The target is a WGR domain-containing protein from *Allochromatium humboldtianum*, and the sequence used here may be one domain of it.

Target sequence: MFRWIHPTKRRYYIASPIQDLFGDWALVVCWGGLDSHLGGTRTVWAASVSEIERQIAAISRRRQRHGYVEAPARPLS

The binder is an antibody Fv, made of a heavy-chain variable domain (VH) and a light-chain variable domain (VL).

Starting design, VH and VL: VH: QVQLVQSGAELKKPGSSVKVSCKASGYTFTSYDMNWVKQAPGQGLEWIGRIFPLSGSTHYNQDFKDKATLTVDKSTNTAYMELSSLRSEDTAVYYCARDTGSRRFDWGQGTLVTVSS VL: DIQMTQSPSTLSASVGDRVTITCKASENIYNELSWYQQKPGKAPKLLIYGASSLQTGVPSRFSGSGSGTDFTLTISSLQPDDFATYYCGQSFIYPLTFGQGTKVEVK

Residues are numbered sequentially along each chain as shown, not by an antibody numbering scheme. Every structure and every verdict on binding below comes out of computation; nothing has been measured at the bench.

In the starting model, VH works mainly through CDR-H2. Arg50 forms a salt bridge with target Glu70, and His59 hydrogen-bonds the same glutamate. Phe52 rests on target Phe2 and Pro17, Leu54 on Pro17 and Val49, Ser55 on Glu53, and Ser57 on Phe2. The framework residue Lys74 pairs with target Glu53, while Arg103 in CDR-H3 sits close to target Arg74, a like charge.

VL covers the neighboring surface. Tyr30 in CDR-L1 hydrogen-bonds target Arg10 and Asp35 and packs against Arg10 and Leu34, and Glu32 forms salt bridges with Arg3 and Arg74. In CDR-L3, the backbones of Ser91 and Phe92 hydrogen-bond target Arg3. Phe92 also covers Ile5 and Leu34, Ile93 meets Val69, Tyr94 lies along Glu70, Ala71 and Pro72, and Leu96 touches Pro72. The site is therefore a greasy surface edged with charge.

## Step 1: VH positions 50, 55 and 57

Three CDR-H2 changes come together: arginine 50 to serine, serine 55 to aspartate and serine 57 to aspartate. Status of the trio: predicted affinity diminished versus the starting design, which remains the working design.

Before the changes, VH Arg50 pairs with target Glu70, Ser55 packs on Glu53 and Ser57 on Phe2. The variant has no reliably modelled pose, so its new contacts cannot be read. A likely problem is charge: the trio removes a positive partner and adds negative groups near target glutamates. Which change matters most is unresolved.

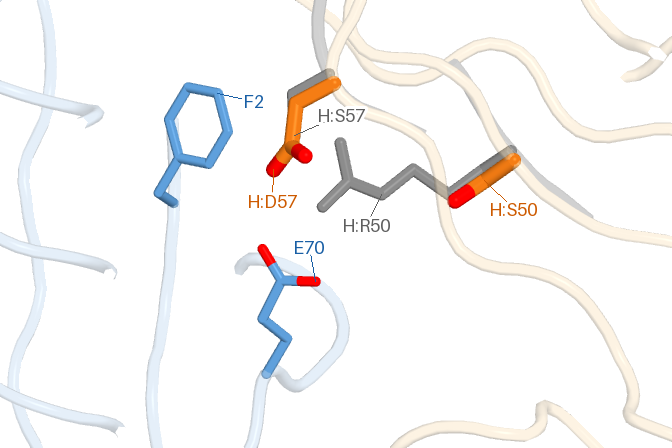
VH serine 57 to aspartate and arginine 50 to serine near target Phe2 and Glu70, with the old side chains gray, the new ones orange, the target's residues blue, and the variant laid onto the earlier design's pose. Here and below, any dashes link polar atoms that lie close in one sampled model; the text follows the consensus of the predictions, so the two can differ.

## Step 2: VH position 102, VL positions 30 and 92

This step combines serine 102 to lysine in CDR-H3 of VH with tyrosine 30 to phenylalanine and phenylalanine 92 to glycine in VL. Our calculations indicate that the combination disfavors complex formation with the target, so the working design stands.

VH Ser102 only grazes target Pro75. The VL residues do more: Tyr30 hydrogen-bonds target Arg10 and Asp35, and Phe92 covers Ile5 and Leu34. The model does not settle on a dependable arrangement for the variant. Glycine has no side chain to cover those hydrophobic residues, which may contribute to the loss, but the three effects cannot be separated.

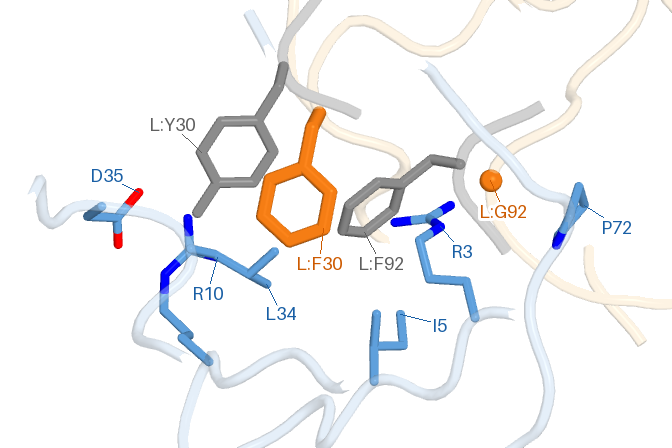
VL phenylalanine 92 to glycine and tyrosine 30 to phenylalanine, shown with target Arg3, Ile5, Arg10, Leu34, Asp35 and Pro72.

## Step 3: VH position 54

A single change in CDR-H2, leucine 54 to alanine, is tried on the working design. What happens to predicted binding is that it goes down, and leucine stays.

VH Leu54 packs against target Pro17 and Val49. Alanine is also nonpolar but much smaller, so it probably fills this hydrophobic spot less well. The variant's own pose is too uncertain to show which contacts survive. Because nothing else changes, the predicted loss belongs to this substitution.

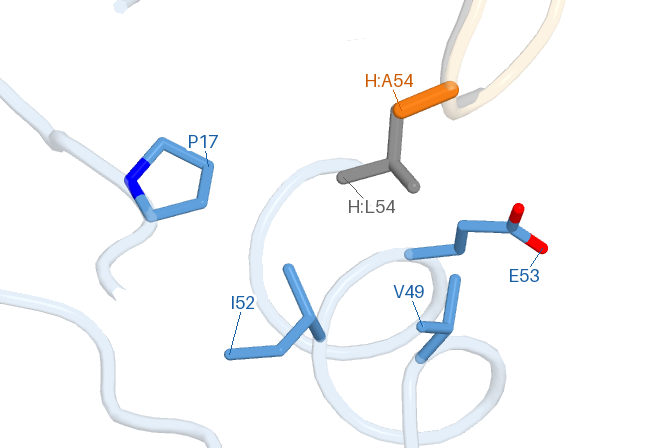
VH leucine 54 to alanine beside target Pro17, Val49, Ile52 and Glu53, with the variant laid onto the earlier design's pose.

## Step 4: VH position 52, VL positions 30 and 92

Phenylalanine 52 to leucine in VH joins tyrosine 30 to methionine and phenylalanine 92 to valine in VL. This form of the binder is predicted to grip the target less tightly and is set aside.

All three original residues are aromatic. VH Phe52 lies on target Phe2 and Pro17, VL Tyr30 reaches Arg10, Leu34 and Asp35, and VL Phe92 covers Ile5 and Leu34. The replacements are all nonpolar, so hydrophobic character alone may not be enough here. With no trustworthy pose for the variant, the loss cannot be assigned to one position.

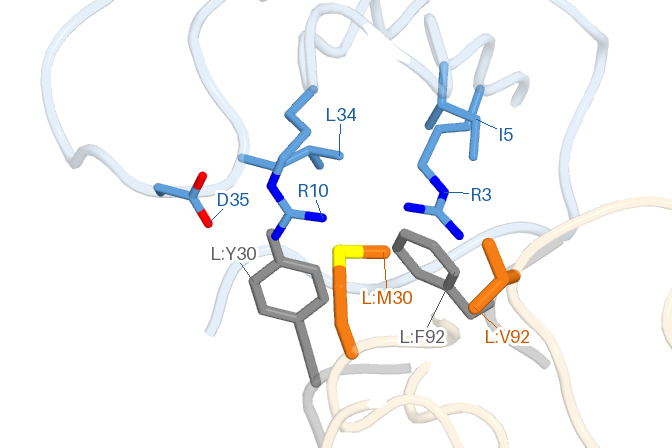
VL tyrosine 30 to methionine and phenylalanine 92 to valine, with target Arg3, Ile5, Arg10, Leu34 and Asp35.

## Step 5: VH position 57

Serine 57 to aspartate, part of the trio in step 1, now appears alone. Status of the change: predicted affinity improved over the running best, so Asp57 enters the working design.

The contacts do not readily explain this. VH Ser57 packs on target Phe2, whereas Asp57 sits near Glu70, a like charge that should be unfavorable if anything. Elsewhere, VL Ile93 now also packs on target Ile5, and the backbones of VL Tyr94 and target Glu70 hydrogen-bond; the bond from the VL Ser91 backbone to Arg3 disappears. The result does suggest that the loss in step 1 comes from the changes at 50 and 55, alone or together, or from their combination with Asp57.

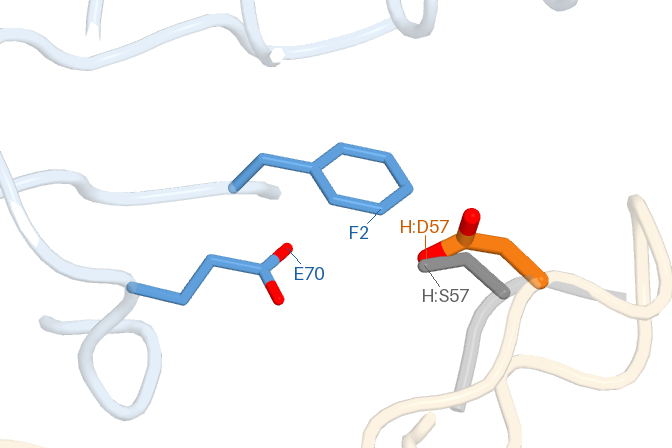
VH serine 57 to aspartate near target Phe2 and Glu70.

## Step 6: VH positions 54 and 57, VL position 91

The next combination is leucine 54 to valine and aspartate 57 to arginine in VH, with serine 91 to tyrosine in VL. Our calculations indicate that it favors complex formation with the target, and all three changes are carried forward.

VH Val54 packs on target Trp25 as well as Val49, where Leu54 in the working design reaches only Val49. Arg57 replaces a like-charge approach to Glu70 with a salt bridge to Glu53 and packing on Phe2, Glu53, Ile56 and Ala57. That reversal of charge is a plausible source of the gain. VL Tyr91 gives less in the model: it just brushes Pro72, and the hydrogen bonds Ser91 made to Arg74 are gone. The separate contributions remain unknown.

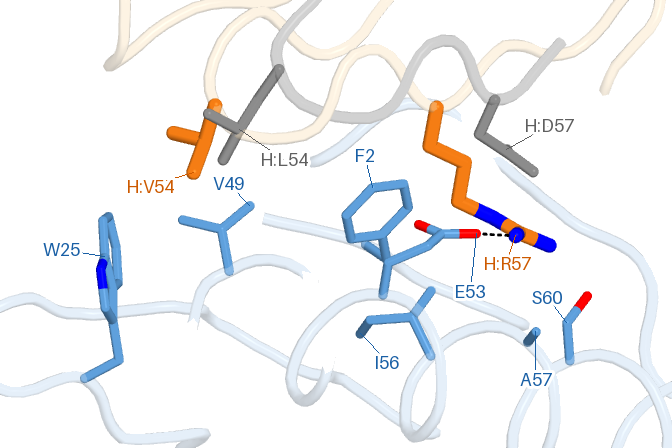
VH aspartate 57 to arginine and leucine 54 to valine, with target Trp25, Val49, Glu53 and Ile56 among the residues drawn.

## Step 7: VH position 54

Valine 54 to methionine is tested alone in CDR-H2. What happens to predicted binding is that it goes down, so Val54 stays.

VH Met54 still packs on target Val49 but loses Trp25, and the neighboring Arg57 no longer packs on Glu53. Some contacts appear in exchange: VH Ser55 packs on Glu53, VH Arg103 on Arg74, and VL Tyr30 hydrogen-bonds Asp35. They do not offset the loss in the prediction. Methionine is longer and more flexible than valine, and probably suits this spot less well.

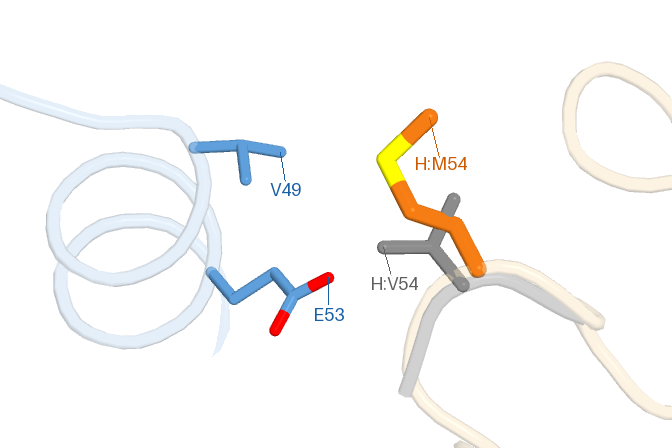
VH valine 54 to methionine near target Val49 and Glu53, with the old binder laid onto the new pose.

## Step 8: VL position 92

Phenylalanine 92 to arginine is a single change in CDR-L3. The arginine form of the binder is predicted to grip the target far less tightly, and it is not kept.

In the working design, VL Phe92 packs on target Ile5. Arginine swaps a neutral aromatic ring for a positive charge, a poor match for a hydrophobic neighbor, and that likely underlies the large loss. No firm pose emerges for the variant, but the change stands alone, so the verdict applies to arginine at this position.

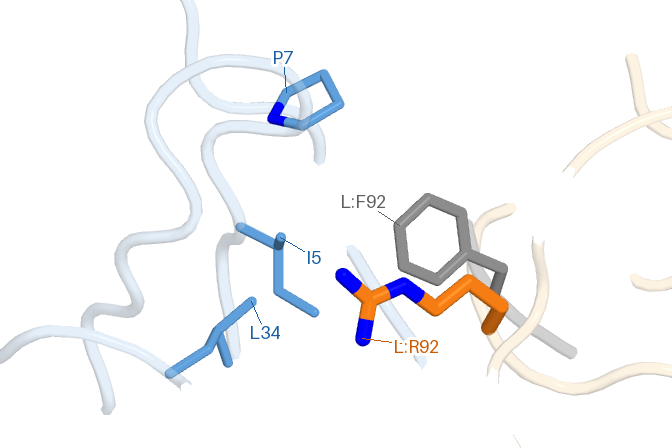
VL phenylalanine 92 to arginine, with target Ile5, Pro7 and Leu34.

## Step 9: VH positions 52 and 102, VL position 30

Here phenylalanine 52 to histidine and serine 102 to glutamine in VH accompany tyrosine 30 to arginine in VL. Status of the combination: predicted affinity strongly diminished versus the running best, which is unchanged.

VH Phe52 covers target Phe2 and Pro17, VL Tyr30 packs on Arg10, and VH Ser102 has no steady contact to lose. An arginine at VL 30 would bring a positive charge toward target Arg10, a possible source of repulsion. The variant's placement is too unsure to test that idea, and the changes cannot be ranked.

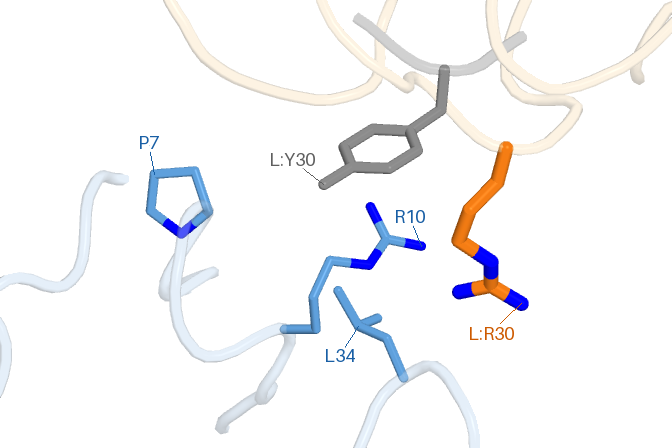
VL tyrosine 30 to arginine near target Pro7, Arg10 and Leu34.

## Step 10: VH position 52, VL positions 91 and 92

Phenylalanine 52 to isoleucine in VH is combined with tyrosine 91 to phenylalanine and phenylalanine 92 to tryptophan in VL. Our calculations indicate that this set strongly disfavors complex formation with the target, and the working design holds.

The two chains tell different stories. VL Trp92 keeps target Ile5 and adds Leu34, while residue 91 merely skims Pro72 before and after. VH Ile52 keeps Phe2 but loses Pro17; nearby, Arg50 no longer packs on Phe2, and Val54 loses both Trp25 and Val49. The missing ring at VH 52 is therefore a reasonable suspect, though this combination cannot prove it.

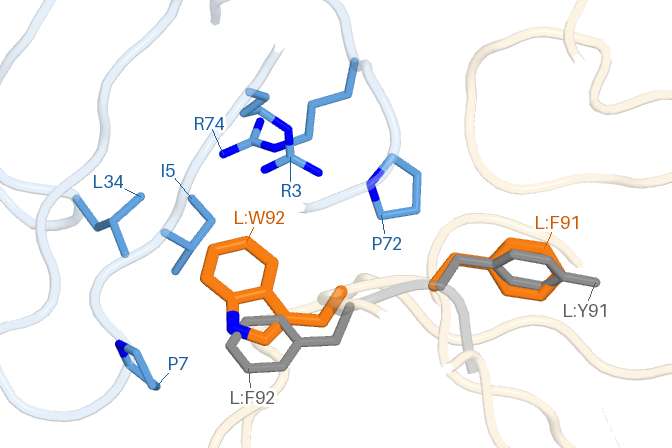
VL phenylalanine 92 to tryptophan and tyrosine 91 to phenylalanine, with target Ile5, Pro7, Leu34 and Pro72 among the residues drawn.

## Step 11: VH position 52

Phenylalanine 52 to leucine, earlier seen in a combination, is now made alone. What happens to predicted binding is that it goes down sharply, and Phe52 remains.

VH Leu52 keeps target Phe2 but loses Pro17. As in step 10, VH Arg50 stops packing on Phe2 and Val54 loses Trp25 and Val49. VL Tyr30 gains contact with Asp35, without rescuing the prediction. Leucine is hydrophobic too, so the likely lesson is that this spot needs the broad, flat face of an aromatic ring.

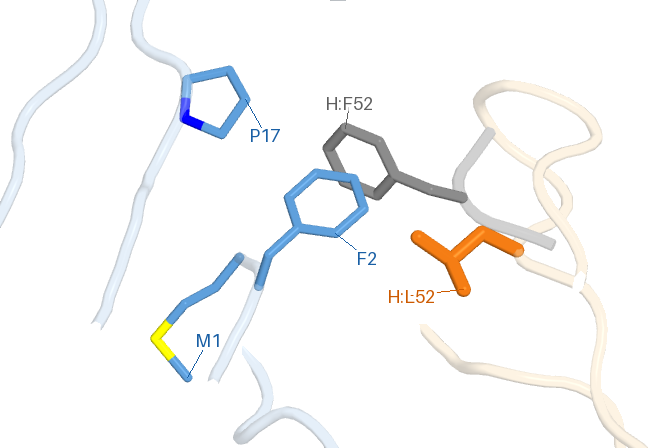
VH phenylalanine 52 to leucine beside target Met1, Phe2 and Pro17.

## Step 12: VH position 50, VL positions 94 and 96

Arginine 50 to serine in VH is joined by tyrosine 94 to arginine and leucine 96 to phenylalanine in VL. This form of the binder is predicted to grip the target far less tightly and is dropped.

VH Arg50 pairs with target Glu70 and packs on Phe2. VL Tyr94 lies over Glu70, Ala71 and Pro72, and VL Leu96 touches Pro72. Serine cannot replace the positive charge facing Glu70, which probably costs something, as it may in step 1. The model gives no secure pose, and the shares of the three changes stay unknown.

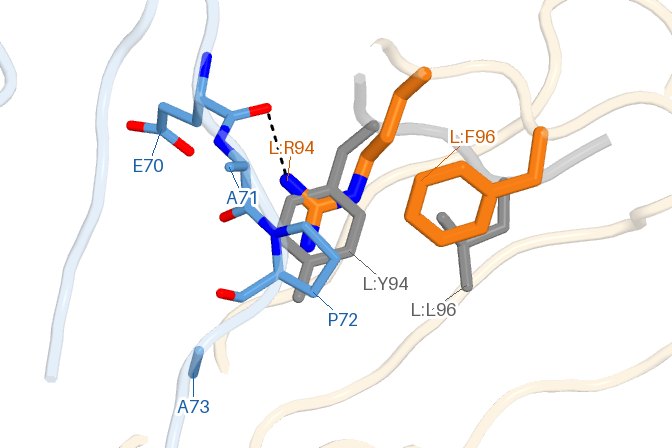
VL tyrosine 94 to arginine and leucine 96 to phenylalanine, with target Glu70, Ala71, Pro72 and Ala73.

## Step 13: VH positions 54 and 57, VL position 91

Valine 54 to alanine and arginine 57 to isoleucine in VH come with tyrosine 91 to phenylalanine in VL. Status of the combination: predicted affinity diminished versus the running best, so none of it is adopted.

VH Ala54 makes no lasting contact, whereas Val54 packs on target Trp25 and Val49. Ile57 keeps only Phe2, giving up the salt bridge to Glu53 and the packing on Ile56 and Ala57. VH Ser55 also loses its hydrogen bond to Glu53. The backbone of VL Phe91 gains a hydrogen bond to Arg74. The uncharged isoleucine cannot pair with Glu53, a likely part of the loss.

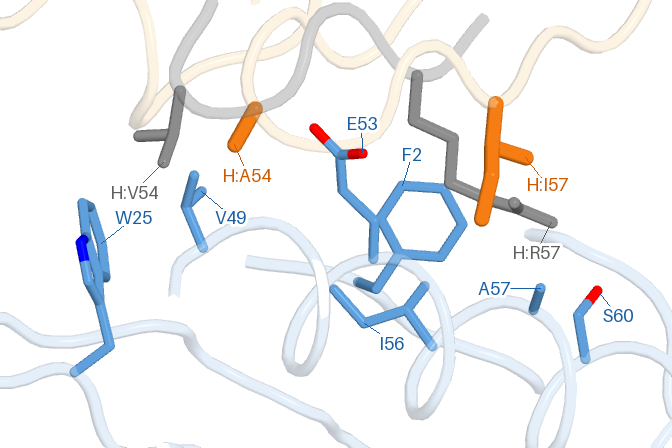
VH arginine 57 to isoleucine and valine 54 to alanine, with target Phe2, Trp25, Val49 and Glu53 among the residues drawn.

## Step 14: VH positions 52 and 55, VL position 93

Phenylalanine 52 to methionine and serine 55 to glycine in VH are paired with isoleucine 93 to leucine in VL. Our calculations indicate that the set strongly disfavors complex formation with the target, and the working design is retained.

VH Met52 loses target Pro17, with the same knock-on losses at Arg50 and Val54 seen for leucine in step 11. Gly55 has no side chain to hydrogen-bond Glu53, and VL Leu93 keeps Ile5 but not Val69. New VL contacts, from Tyr30 to Asp35 and from Glu32 to Arg3, do not compensate. Losing the ring at 52 probably matters, but the other changes may add to the damage.

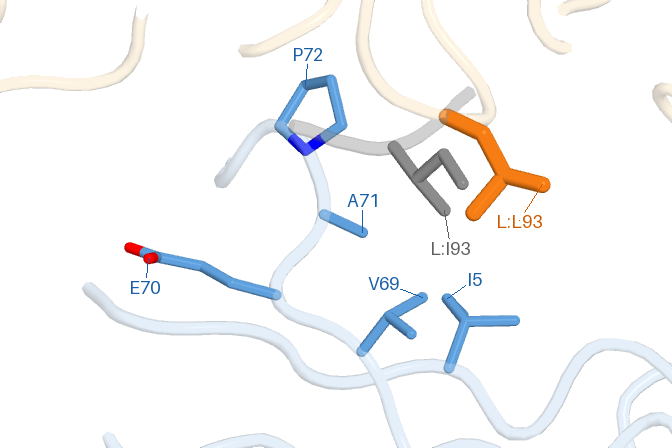
VL isoleucine 93 to leucine near target Ile5, Val69, Glu70, Ala71 and Pro72.

## Step 15: VH position 103, VL positions 91 and 93

Arginine 103 to phenylalanine in VH is combined with tyrosine 91 to valine and isoleucine 93 to threonine in VL. What happens to predicted binding is that it falls a long way, and the changes are discarded.

VH Arg103 sits near target Arg74, so removing its charge might look helpful; any such benefit does not carry the combination. VL Ile93 packs on Ile5 and Val69, and the more polar threonine is probably a weaker match for them. VL Tyr91 makes only slight contact with Pro72. The variant lacks a dependable pose, so the cause stays open.

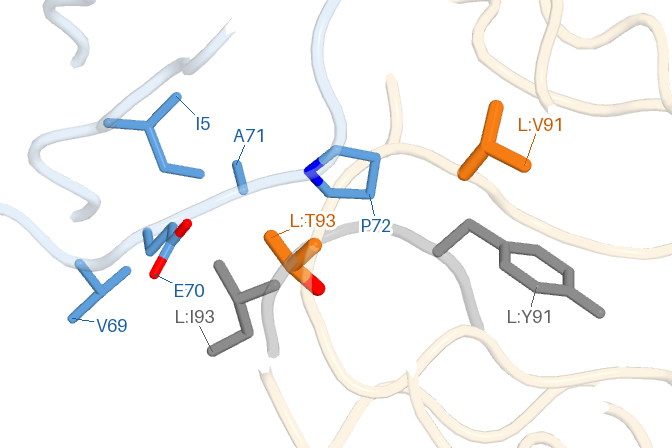
VL isoleucine 93 to threonine and tyrosine 91 to valine, with target Ile5, Val69, Glu70, Ala71 and Pro72.

## Step 16: VH position 101

Glycine 101 to tyrosine is a single change in CDR-H3. The tyrosine form of the binder is predicted to grip the target more tightly, and it becomes the working design.

VH Gly101 lies at the edge of target Ala73, Arg74 and Pro75 with little real contact. Tyr101 packs on Met1 and Ala73, and its side chain hydrogen-bonds the backbone of Met1. VL Glu32 stops packing on Arg74. The gain plausibly comes from placing a large aromatic side chain where there was none.

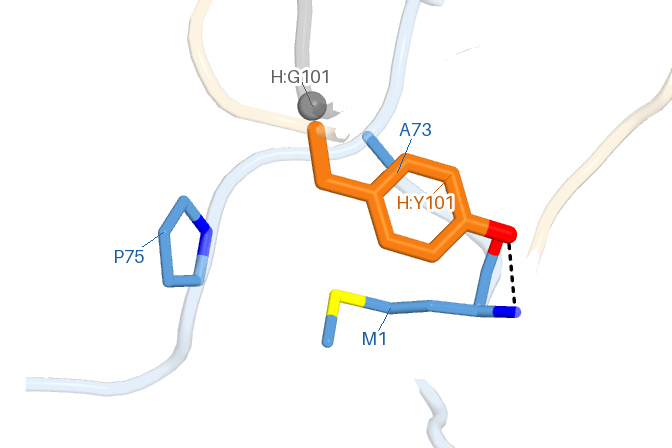
VH glycine 101 to tyrosine near target Met1, Ala73 and Pro75.

## Step 17: VH positions 50 and 55, VL position 92

Arginine 50 to lysine and serine 55 to leucine in VH join phenylalanine 92 to tryptophan in VL. Status of the combination: predicted affinity improved over the running best, and all three changes are carried forward.

VH Lys50 keeps the salt bridge to target Glu70 but not the packing on Phe2. Leu55 exchanges a hydrogen bond to Glu53 for packing on Phe2 and Ile52. VL Trp92 holds Ile5 and Pro7 and adds Leu34. VH Val54 loses Val49, and Tyr101 loses its hydrogen bond to Met1. Added hydrophobic coverage may account for the gain, but no single change can claim it.

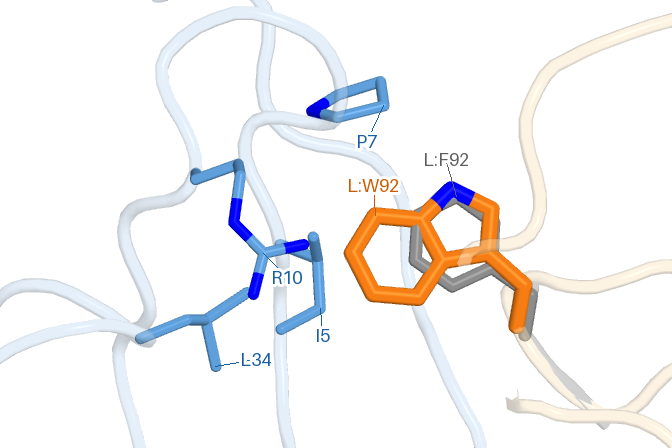
VL phenylalanine 92 to tryptophan, with target Ile5, Pro7, Arg10 and Leu34.

## Step 18: VH position 101

Tyrosine 101 to glycine reverses the change of step 16 in the newer background. Our calculations indicate that it disfavors complex formation with the target, so Tyr101 stays.

In the working design, VH Tyr101 packs on target Ala73. Glycine leaves only marginal contact with Ala73, Arg74 and Pro75, while VL Tyr30 gains a hydrogen bond to Arg10. The lost side-chain packing is the likely reason. Tyrosine is thus favored over glycine in both backgrounds.

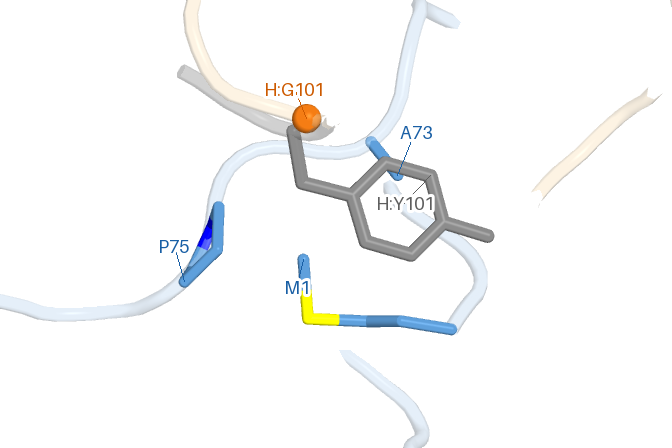
VH tyrosine 101 to glycine near target Met1, Ala73 and Pro75.

## The final design and what this target wants

The best design overall is the one from step 17, predicted to bind far better than the starting design.

Final design, VH and VL: VH: QVQLVQSGAELKKPGSSVKVSCKASGYTFTSYDMNWVKQAPGQGLEWIGKIFPVLGRTHYNQDFKDKATLTVDKSTNTAYMELSSLRSEDTAVYYCARDTYSRRFDWGQGTLVTVSS VL: DIQMTQSPSTLSASVGDRVTITCKASENIYNELSWYQQKPGKAPKLLIYGASSLQTGVPSRFSGSGSGTDFTLTISSLQPDDFATYYCGQYWIYPLTFGQGTKVEVK

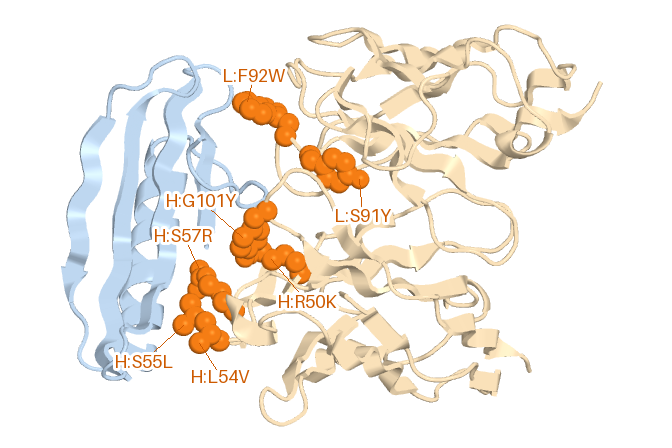
The whole final complex, with the target pale blue, the binder pale orange, and the side chains that differ from the start as orange spheres.

The predictions favor a binder that covers the target's hydrophobic patches closely and answers its glutamates with positive charge. The clearest requirement is VH Phe52, on target Phe2 and Pro17. Leucine alone causes a large predicted loss, and every combination that replaces this phenylalanine also falls.

VH 54 favors a compact but not tiny nonpolar side chain near Trp25 and Val49. Alanine is worse than leucine, methionine is worse than valine, and valine arrives in a successful combination. VH 101 favors tyrosine over glycine, the best-supported gain in CDR-H3.

VH 50 appears to want a positive charge facing Glu70: lysine is tolerated in a winning combination, while serine appears only in losing ones. At VH 57, arginine can pair with Glu53 and belongs to a winning set, yet aspartate alone also beats serine, so charge does not explain everything there. VH 55 accepts leucine in a winning set, whereas aspartate and glycine occur only in losing ones.

On VL, position 92 wants a large, uncharged aromatic side chain over Ile5, Pro7 and Leu34. Arginine alone is strongly disfavored. Tryptophan appears in one losing and one winning set, and the losing one also lacks VH Phe52. Tyr30, Ile93, Tyr94 and Leu96 are best left alone for now, since their replacements fail only in company and none is tested singly.

What to avoid, then, is shrinking or removing the side chains that cover the hydrophobic surface, placing a charge at VL 92, and giving up the positive charge at VH 50. The first two rest partly on single changes; the last remains an inference from combinations.